The target is a MerR family transcriptional regulator from Burkholderiales.

Target sequence: MSTHFYTPPDVLEAQALSLEELARACRMDSHWVIERVSTGILQCDAGCDAQNLSAHTSWRFSTHTVIRARRIADLERIFDADPQLAALTADLMEEVRQLRKQIKA

Starting nanobody, numbered sequentially along its chain: EVQLQASGGGFVQPGGSLRLSCAASGATGGFNAMGWFRQAPGKEREFVSAIGLGESDTHYYADSVKGRFTISRDNSKNTVYLQMNSLRAEDTATYYCAWILVDLGLRPYFYWGQGTQVTVSS

Predicted structure:
């Protein structure tokens, strides 16, 4: 028997990805990830020392960030794209996705 | 089809100002944003600024232009403006506007305007 109107937060239970794991999930190298964090396109979700951003071996990235990063990476590849355009487009895609969930509900 | 009309480029001395505008026509519905990009001869195209066209006017600037450039919008005219102050020689480039539309199927569409030349001459 189950009554599941609430699912445990996947972000809290899912493994947070390391820098190298995120790069692999995006099919990019680690320098790509480092650059996108340094420019604010991606957010480091845990293990970040604001005073020493070069200590990236402790960086961890949530599932939400992983999904967003993969969208950005794909958009950059498809359009040979400027990273900021890809980031803006990924934000618009997330807004559309949320709207679609509301309509289907 | 979306058509973009960019204007406002020109020749200006260092420290001067210009205001670019980009008007979009033909687009309806969906989620929209507009952005400015620039390309100097022999360099890669780079992002300058962008603004969302929905309820939120969330906006972004490249670090190289923060504090000097201001993006704004007039949604009633489907137009975005870039106020460029404190211009420097390194701001010399062809400036392009882009319109981003994402449909309900999560498909992105990108439309590029004709470039407008900005020349900052010492």
């Amino acid at each position: 028997m189950s009554t599941h109107f609430y699912t445990p937060p996947d972000v809290l239970e899912a493994q947070a990805l390391s820098l190298e794991e995120l790069a692999r999930a995006c099919r990019m190298d680690s320098h790509w990830v480092i650059e996108r964090v340094s420019t604010g396109i991606l957010q480091c979700d845990a293990g970040c020392d604001a005073q020493n951003l070069s200590a990236h071996t402790s960086w961890r990235f949530s599932t939400h960030t992983v999904i967003r990063a993969r969208r950005i990476a794909d958009l950059e590849r498809i359009f040979d794209a400027d990273p900021q355009l890809a980031a803006l487009t990924a934000d618009l895609m997330e807004e559309v996705r949320q709207l679609r969930k509301q309509i289907k509900a | 089809e979306v058509q973009l009309q960019a204007s406002g480029g020109g020749f200006v001395q260092p420290g001067g100002s210009l205001r670019l505008s980009c008007a979009a026509s033909g687009a309806t519905g969906g989620f929209n944003a507009m952005g400015w990009f620039r390309q100097a001869p022999g360099k890669e195209r780079e992002f300058v600024s962008a603004i969302g066209l929905g309820e939120s006017d969330t906006h972004y600037y490249a670090d190289s232009v923060k504090g000097r450039f201001t993006i704004s919008r007039d949604n009633s005219k489907n137009t975005v403006y870039l106020q460029m102050n404190s211009l420097r020689a390194e701001d010399t480039a062809t400036y392009y506007c882009a319109w981003i539309l994402v449909d309900l199927g999560l498909r992105p569409y990108f439309y590029w305007g004709q470039g407008t030349q900005v020349t900052v001459s010492s």

All structures and outcomes here are computed predictions, untested by experiment.

Q: Imagine mutating the binder's asparagine 32 to isoleucine and aspartate 103 to methionine. How would its predicted affinity compare?

A: Predicted affinity is far lower. Asn32 in CDR1 and Asp103 in CDR3 only graze the target's Leu92 and Val96, respectively. The variant cannot be placed reliably on the target, so contacts do not explain the loss. The starting sequence remains the working design.

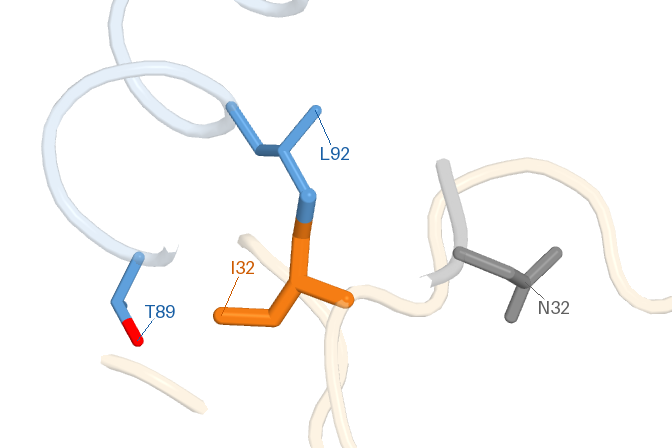
Asparagine 32 to isoleucine, with the old side chain gray, the new one orange, and target Thr89 and Leu92 blue. These views use one predicted model apiece and draw its polar contacts as dashes; a bond that most other predictions lack is treated as absent in the text.

Q: Would the binder be expected to bind better or worse after changing phenylalanine 31 to alanine and asparagine 32 to serine?

A: Better, by prediction. In CDR1, Phe31 lies against target Glu95, Val96 and Leu99, whereas the small Ala31 meets Leu92 and Glu95. Ser32 grazes target Leu92 as Asn32 does, and binder Leu106 leaves target Arg97. Smaller side chains may seat the loop more comfortably, though neither mutation can be credited alone. Both enter the working design.

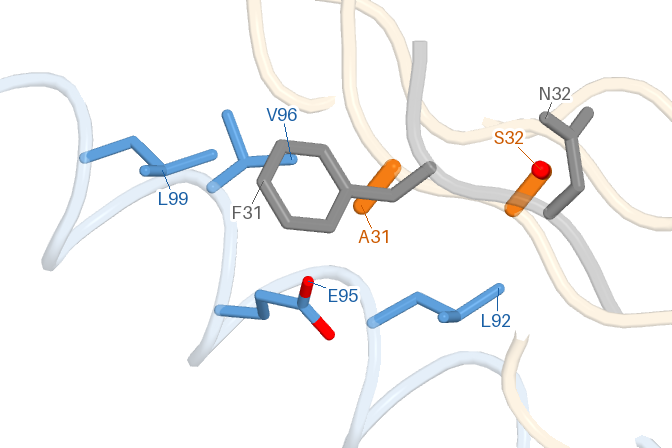
Phenylalanine 31 to alanine and asparagine 32 to serine, with target Leu92, Glu95, Val96 and Leu99.

Q: Is the leucine 106 to arginine variant predicted to bind more tightly or more loosely than the working design?

A: More loosely, as modelled. Leu106 in CDR3 rests on target Met93 and Val96, while arginine only brushes Met93. Binder Ile100 also loses target Leu85, Thr89 and Leu92, although the framework gains contacts. A charged side chain probably suits this hydrophobic patch poorly.

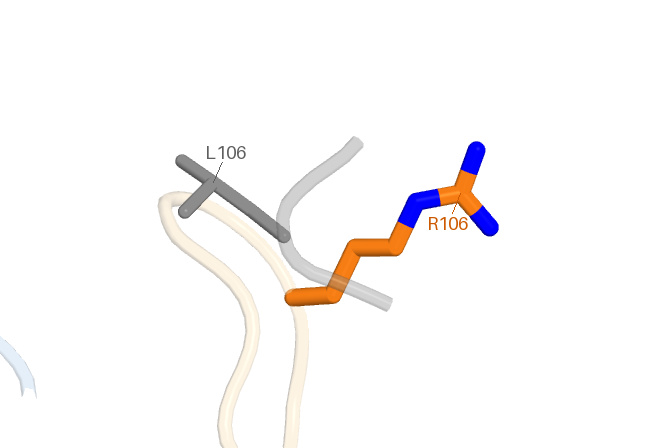
Leucine 106 to arginine, with the old binder laid onto the new pose.

Q: Is phenylalanine 110 to isoleucine bad news for predicted binding?

A: No, predicted binding improves, and the mutation is kept. Phe110 in CDR3 contacts target Phe79, Leu85 and Thr89, while isoleucine just reaches Leu85. Binder Ile100 and Pro108 lose contacts too, but framework Phe47 gains packing with target Asp82 and Leu85 and a backbone hydrogen bond to Asp82. Removing the ring may let the framework settle closer.

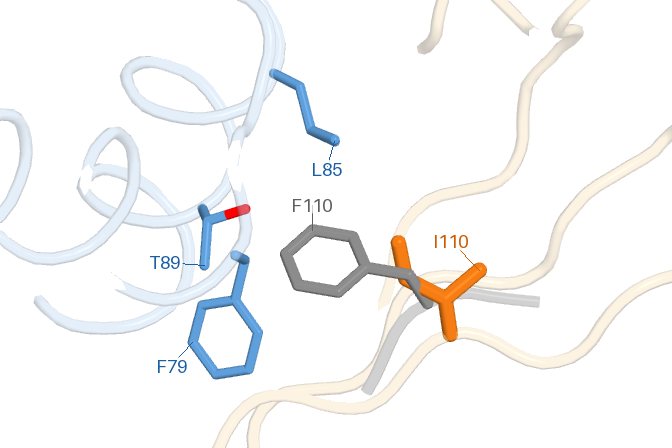
Phenylalanine 110 to isoleucine, with target Phe79, Leu85 and Thr89.

Q: Would valine 102 to isoleucine, with leucine 104 to isoleucine, tighten or loosen the modelled grip?

A: The modelled grip loosens greatly. Both CDR3 positions keep their target partners: Leu92, Met93 and Val96 for residue 102, and a backbone hydrogen bond to Arg100 for residue 104. Elsewhere, binder Ala31 loses target Glu95, binder Tyr60 loses target Ala87, and the Phe47 hydrogen bond disappears. The altered shapes may nudge the binder out of position.

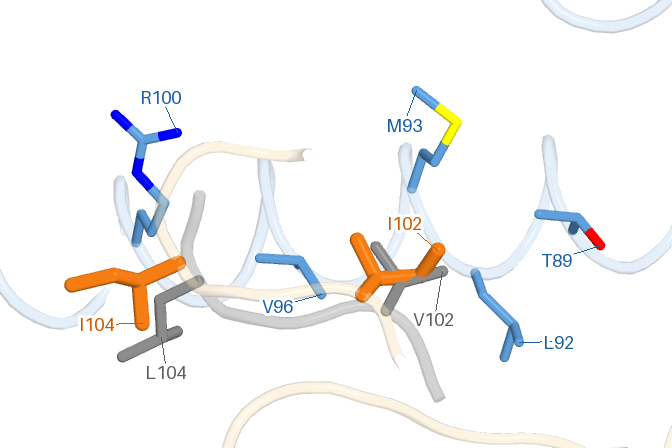
Valine 102 to isoleucine and leucine 104 to isoleucine, with target Leu92, Met93, Val96 and Arg100.

Q: Suppose a variant differs only by glycine 30 to phenylalanine and serine 32 to glycine. How would its computed affinity compare?

A: Computed affinity is lower. Phe30 packs against target Val96 and Leu99, which Gly30 only skims, and residue 32 still grazes target Leu92. CDR3 gains contacts, but binder Ala31 and Phe47 lose target Glu95 and Asp82, respectively. The added packing apparently fails to compensate.

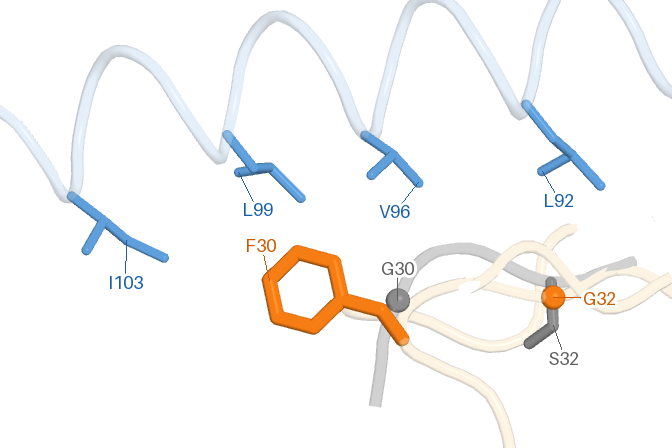
Glycine 30 to phenylalanine and serine 32 to glycine, with target Leu92, Val96, Leu99 and Ile103.

Q: Would predicted binding be better or worse after serine 32 to valine?

A: Much worse, the prediction says. Either residue makes only slight contact with target Leu92, but binder Phe47 loses its hydrogen bond and Tyr60 its packing against target Asp91. Valine branches next to the backbone, which may strain the shape of CDR1.

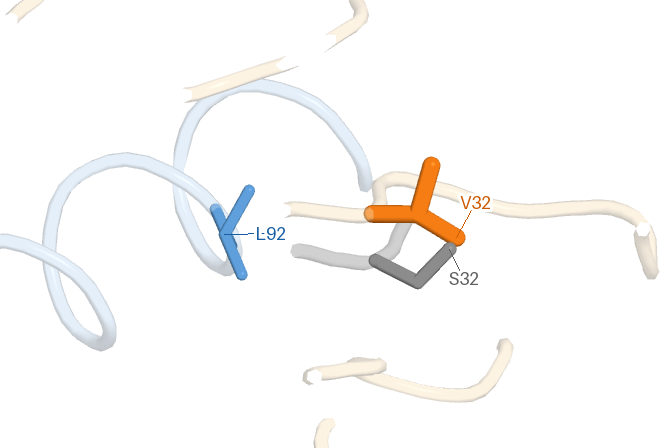
Serine 32 to valine, with target Leu92.

Q: With threonine 58 to methionine and leucine 106 to arginine, is the binder expected to hold more tightly or more loosely?

A: It is expected to hold far more loosely. In CDR2, Met58 lies against target Asp91 and Leu92, where threonine only brushes Asp91. Arg106, however, gives up leucine's contacts with target Met93 and Val96, and backbone hydrogen bonds to target Asp82 and Arg100 vanish. Arginine's earlier result makes it a likely contributor.

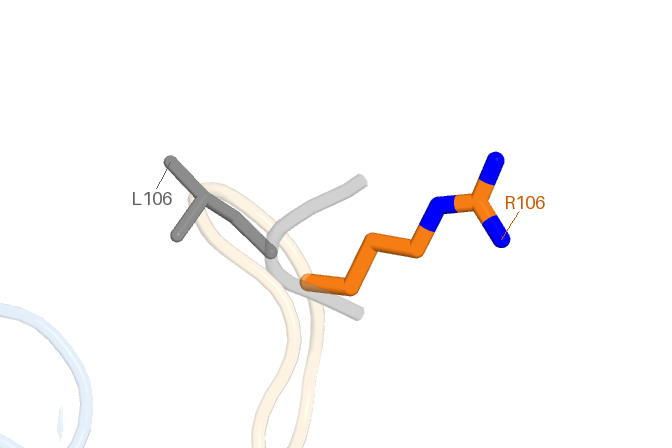
Leucine 106 to arginine, with the old binder superposed on this variant's pose.

Q: Are glycine 54 to serine and valine 102 to isoleucine bad news for modelled binding?

A: Yes, modelled binding is much weaker. Ser54 in CDR2 loses glycine's faint contact with target Glu95. Ile102 keeps valine's partners, yet binder Ala31 leaves target Leu92 and Glu95, and Phe47 loses its hydrogen bond. Both Ile102 variants fare badly, suggesting little room for extra bulk, though neither isolates that mutation.

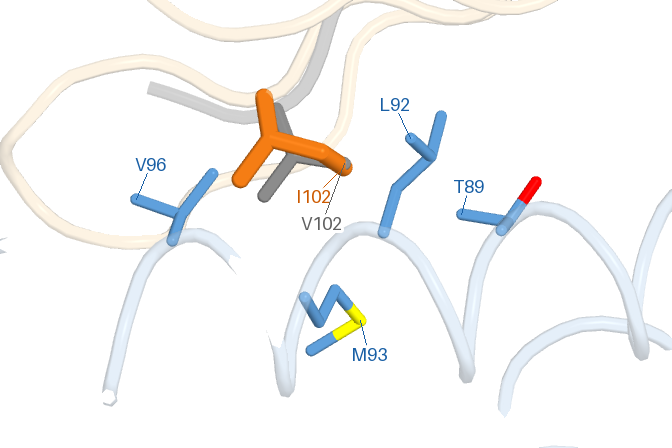
Valine 102 to isoleucine, with target Thr89, Leu92, Met93 and Val96.

Q: Would glycine 52 to proline, with leucine 101 to glutamine, tighten or loosen the predicted grip?

A: The predicted grip tightens, and both mutations join the working design. Residue 52 in CDR2 skims target Leu88 before and after, and residue 101 in CDR3 has no lasting target contact either way. The Phe47 hydrogen bond and Tyr60's packing against target Asp91 are lost, so contacts do not explain the gain. Proline might stiffen its loop, or glutamine might suit its surroundings better.

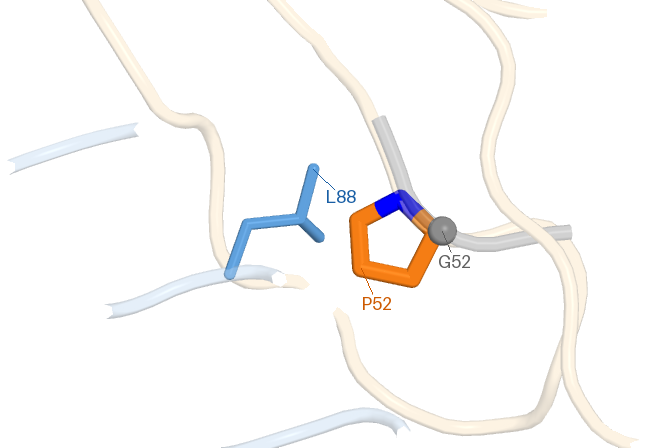
Glycine 52 to proline, with target Leu88.

Q: Picture the working design with serine 32 to alanine and leucine 106 to valine. How would its predicted affinity compare?

A: Predicted affinity is roughly unchanged, and neither mutation is kept. Ala32 grazes target Leu92 as serine does. Val106 retains target Met93 and trades Val96 for Arg97, suggesting that a smaller hydrophobic residue can serve here.

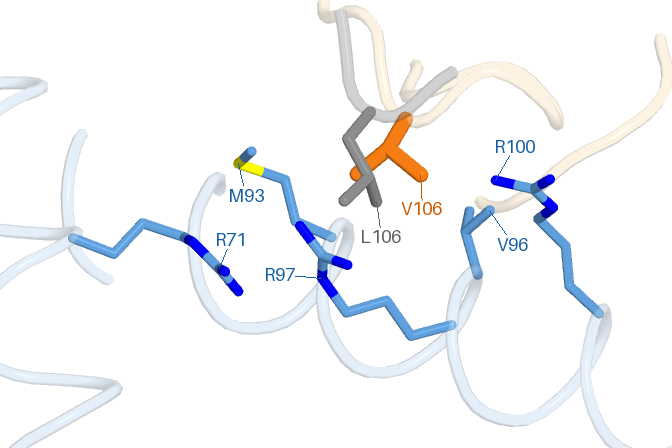
Leucine 106 to valine, with target Arg71, Met93, Val96, Arg97 and Arg100.

Q: Would computed binding be better or worse after alanine 50 to isoleucine?

A: Far worse, as computed. Ala50 in CDR2 hardly reaches target Leu88. Isoleucine presses against it, but binder Ala33 loses that same leucine, and binder Pro108 loses target Met93. The larger side chain probably crowds an existing fit.

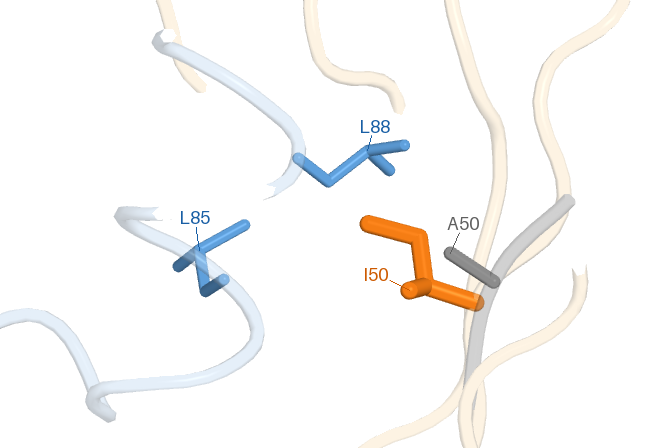
Alanine 50 to isoleucine, with target Leu85 and Leu88.

Q: Is a variant with glycine 30 to arginine and leucine 104 to glycine predicted to bind more tightly or more loosely?

A: Neither; it is predicted to bind about as well, and the working design stands. Arg30 rests on target Leu99, where glycine skims Val96 and Leu99. Gly104 replaces leucine's light contacts with target Val96 and Arg100 by a backbone hydrogen bond to Arg100. Such a bond needs no binder side chain, which may make leucine dispensable.

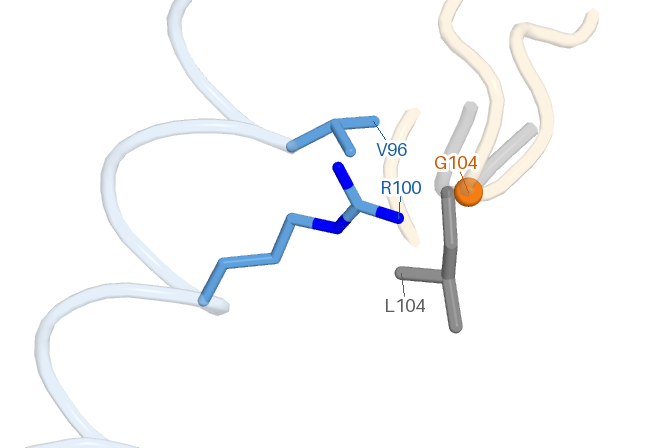
Leucine 104 to glycine, with target Val96 and Arg100.

Q: Is alanine 33 to valine bad news for predicted binding?

A: Yes, predicted binding falls sharply. Ala33 in CDR1 sits against target Leu88, while the valine variant has no dependable placement. Its contacts are therefore unknown, but two extra methyl groups may not fit.

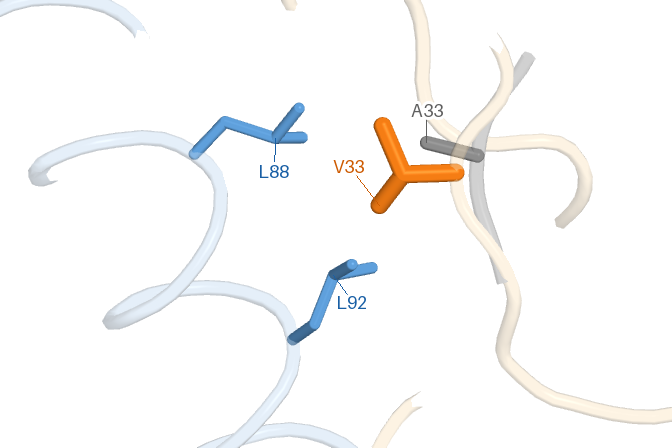
Alanine 33 to valine, laid onto the earlier design's pose, with target Leu88 and Leu92.

Q: Would valine 102 to asparagine tighten or loosen the computed grip?

A: The computed grip loosens greatly. Val102 nestles among target Leu92, Met93 and Val96, and with asparagine no reliable arrangement emerges. A polar amide would probably lack hydrogen bond partners among these hydrophobic side chains.

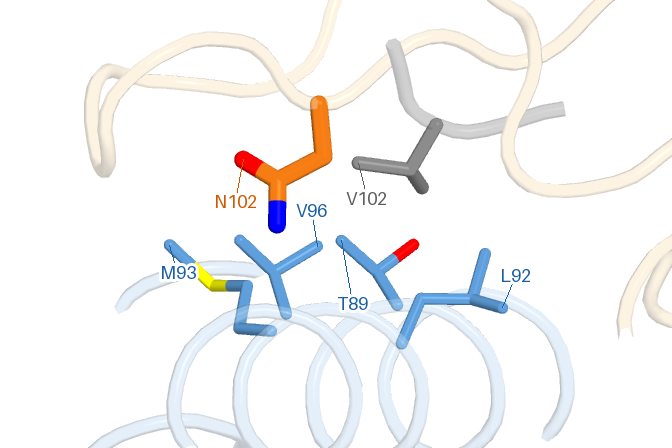
Valine 102 to asparagine, with target Thr89, Leu92, Met93 and Val96.

Q: Imagine changing only serine 32 to arginine. How would the modelled affinity compare?

A: Modelled affinity is comparable, so serine stays. Both residues merely brush target Leu92. Arginine is long, flexible and unbranched near the backbone, so shape may matter more than size here.

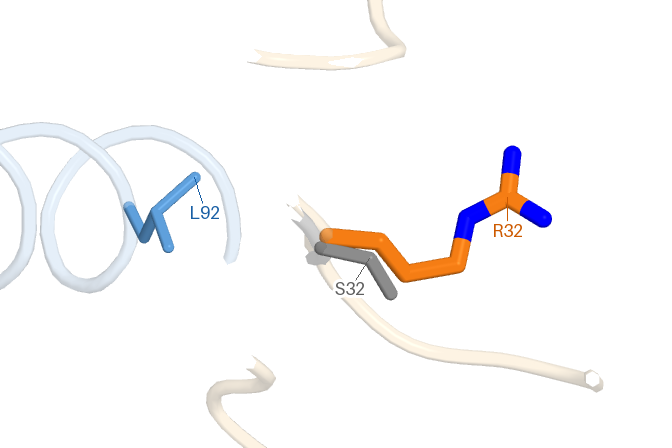
Serine 32 to arginine, with target Leu92.

Q: Would predicted binding be better or worse after serine 32 to tryptophan and aspartate 103 to valine?

A: Much worse, by prediction. Trp32, like serine, only grazes target Leu92, and Val103 loses aspartate's slight contact with target Val96. Binder Leu106 leaves target Met93 and Val96, while Leu104 settles against Val96 and Arg100. This suggests an unfavorable shift in CDR3, which either mutation could cause.

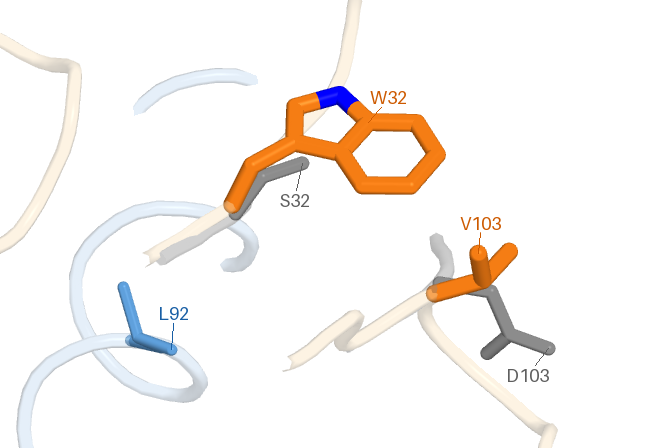
Serine 32 to tryptophan and aspartate 103 to valine, with target Leu92.

The best design overall carries phenylalanine 31 to alanine, asparagine 32 to serine, glycine 52 to proline, leucine 101 to glutamine and phenylalanine 110 to isoleucine. It is predicted to bind far better than the start, with moderate confidence in the modelled interface.

Final sequence: EVQLQASGGGFVQPGGSLRLSCAASGATGGASAMGWFRQAPGKEREFVSAIPLGESDTHYYADSVKGRFTISRDNSKNTVYLQMNSLRAEDTATYYCAWIQVDLGLRPYIYWGQGTQVTVSS

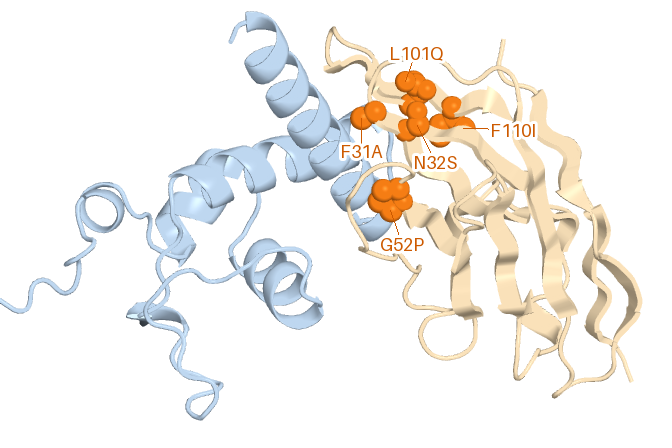
The final complex, with the target pale blue, the binder pale orange and the mutated side chains as orange spheres.

The predictions favor a binder that fits closely along the target's largely hydrophobic helical face. In CDR3, Val102 covers target Leu92, Met93 and Val96, Leu106 shares Met93 and Val96, and Pro108 meets Phe79, Thr89 and Met93. Binder Ala33, Tyr60 and Ile100 gather around target Leu88, with Tyr60 also hydrogen bonding to target Asp91. Framework Phe37 and Phe47 supply aromatic packing against target Leu85.

The favored binder side chains are alanine at 33 and 50, valine at 102, an aliphatic residue at 106, and isoleucine over phenylalanine at 110. Ala31 with Ser32, and Pro52 with Gln101, are supported as pairs. The predictions argue against added bulk at 33 or 50, asparagine at 102, arginine at 106, valine at 32 and, less certainly, isoleucine at 32 or 102. New contacts from a larger side chain seem to be worth little when they displace those already in place.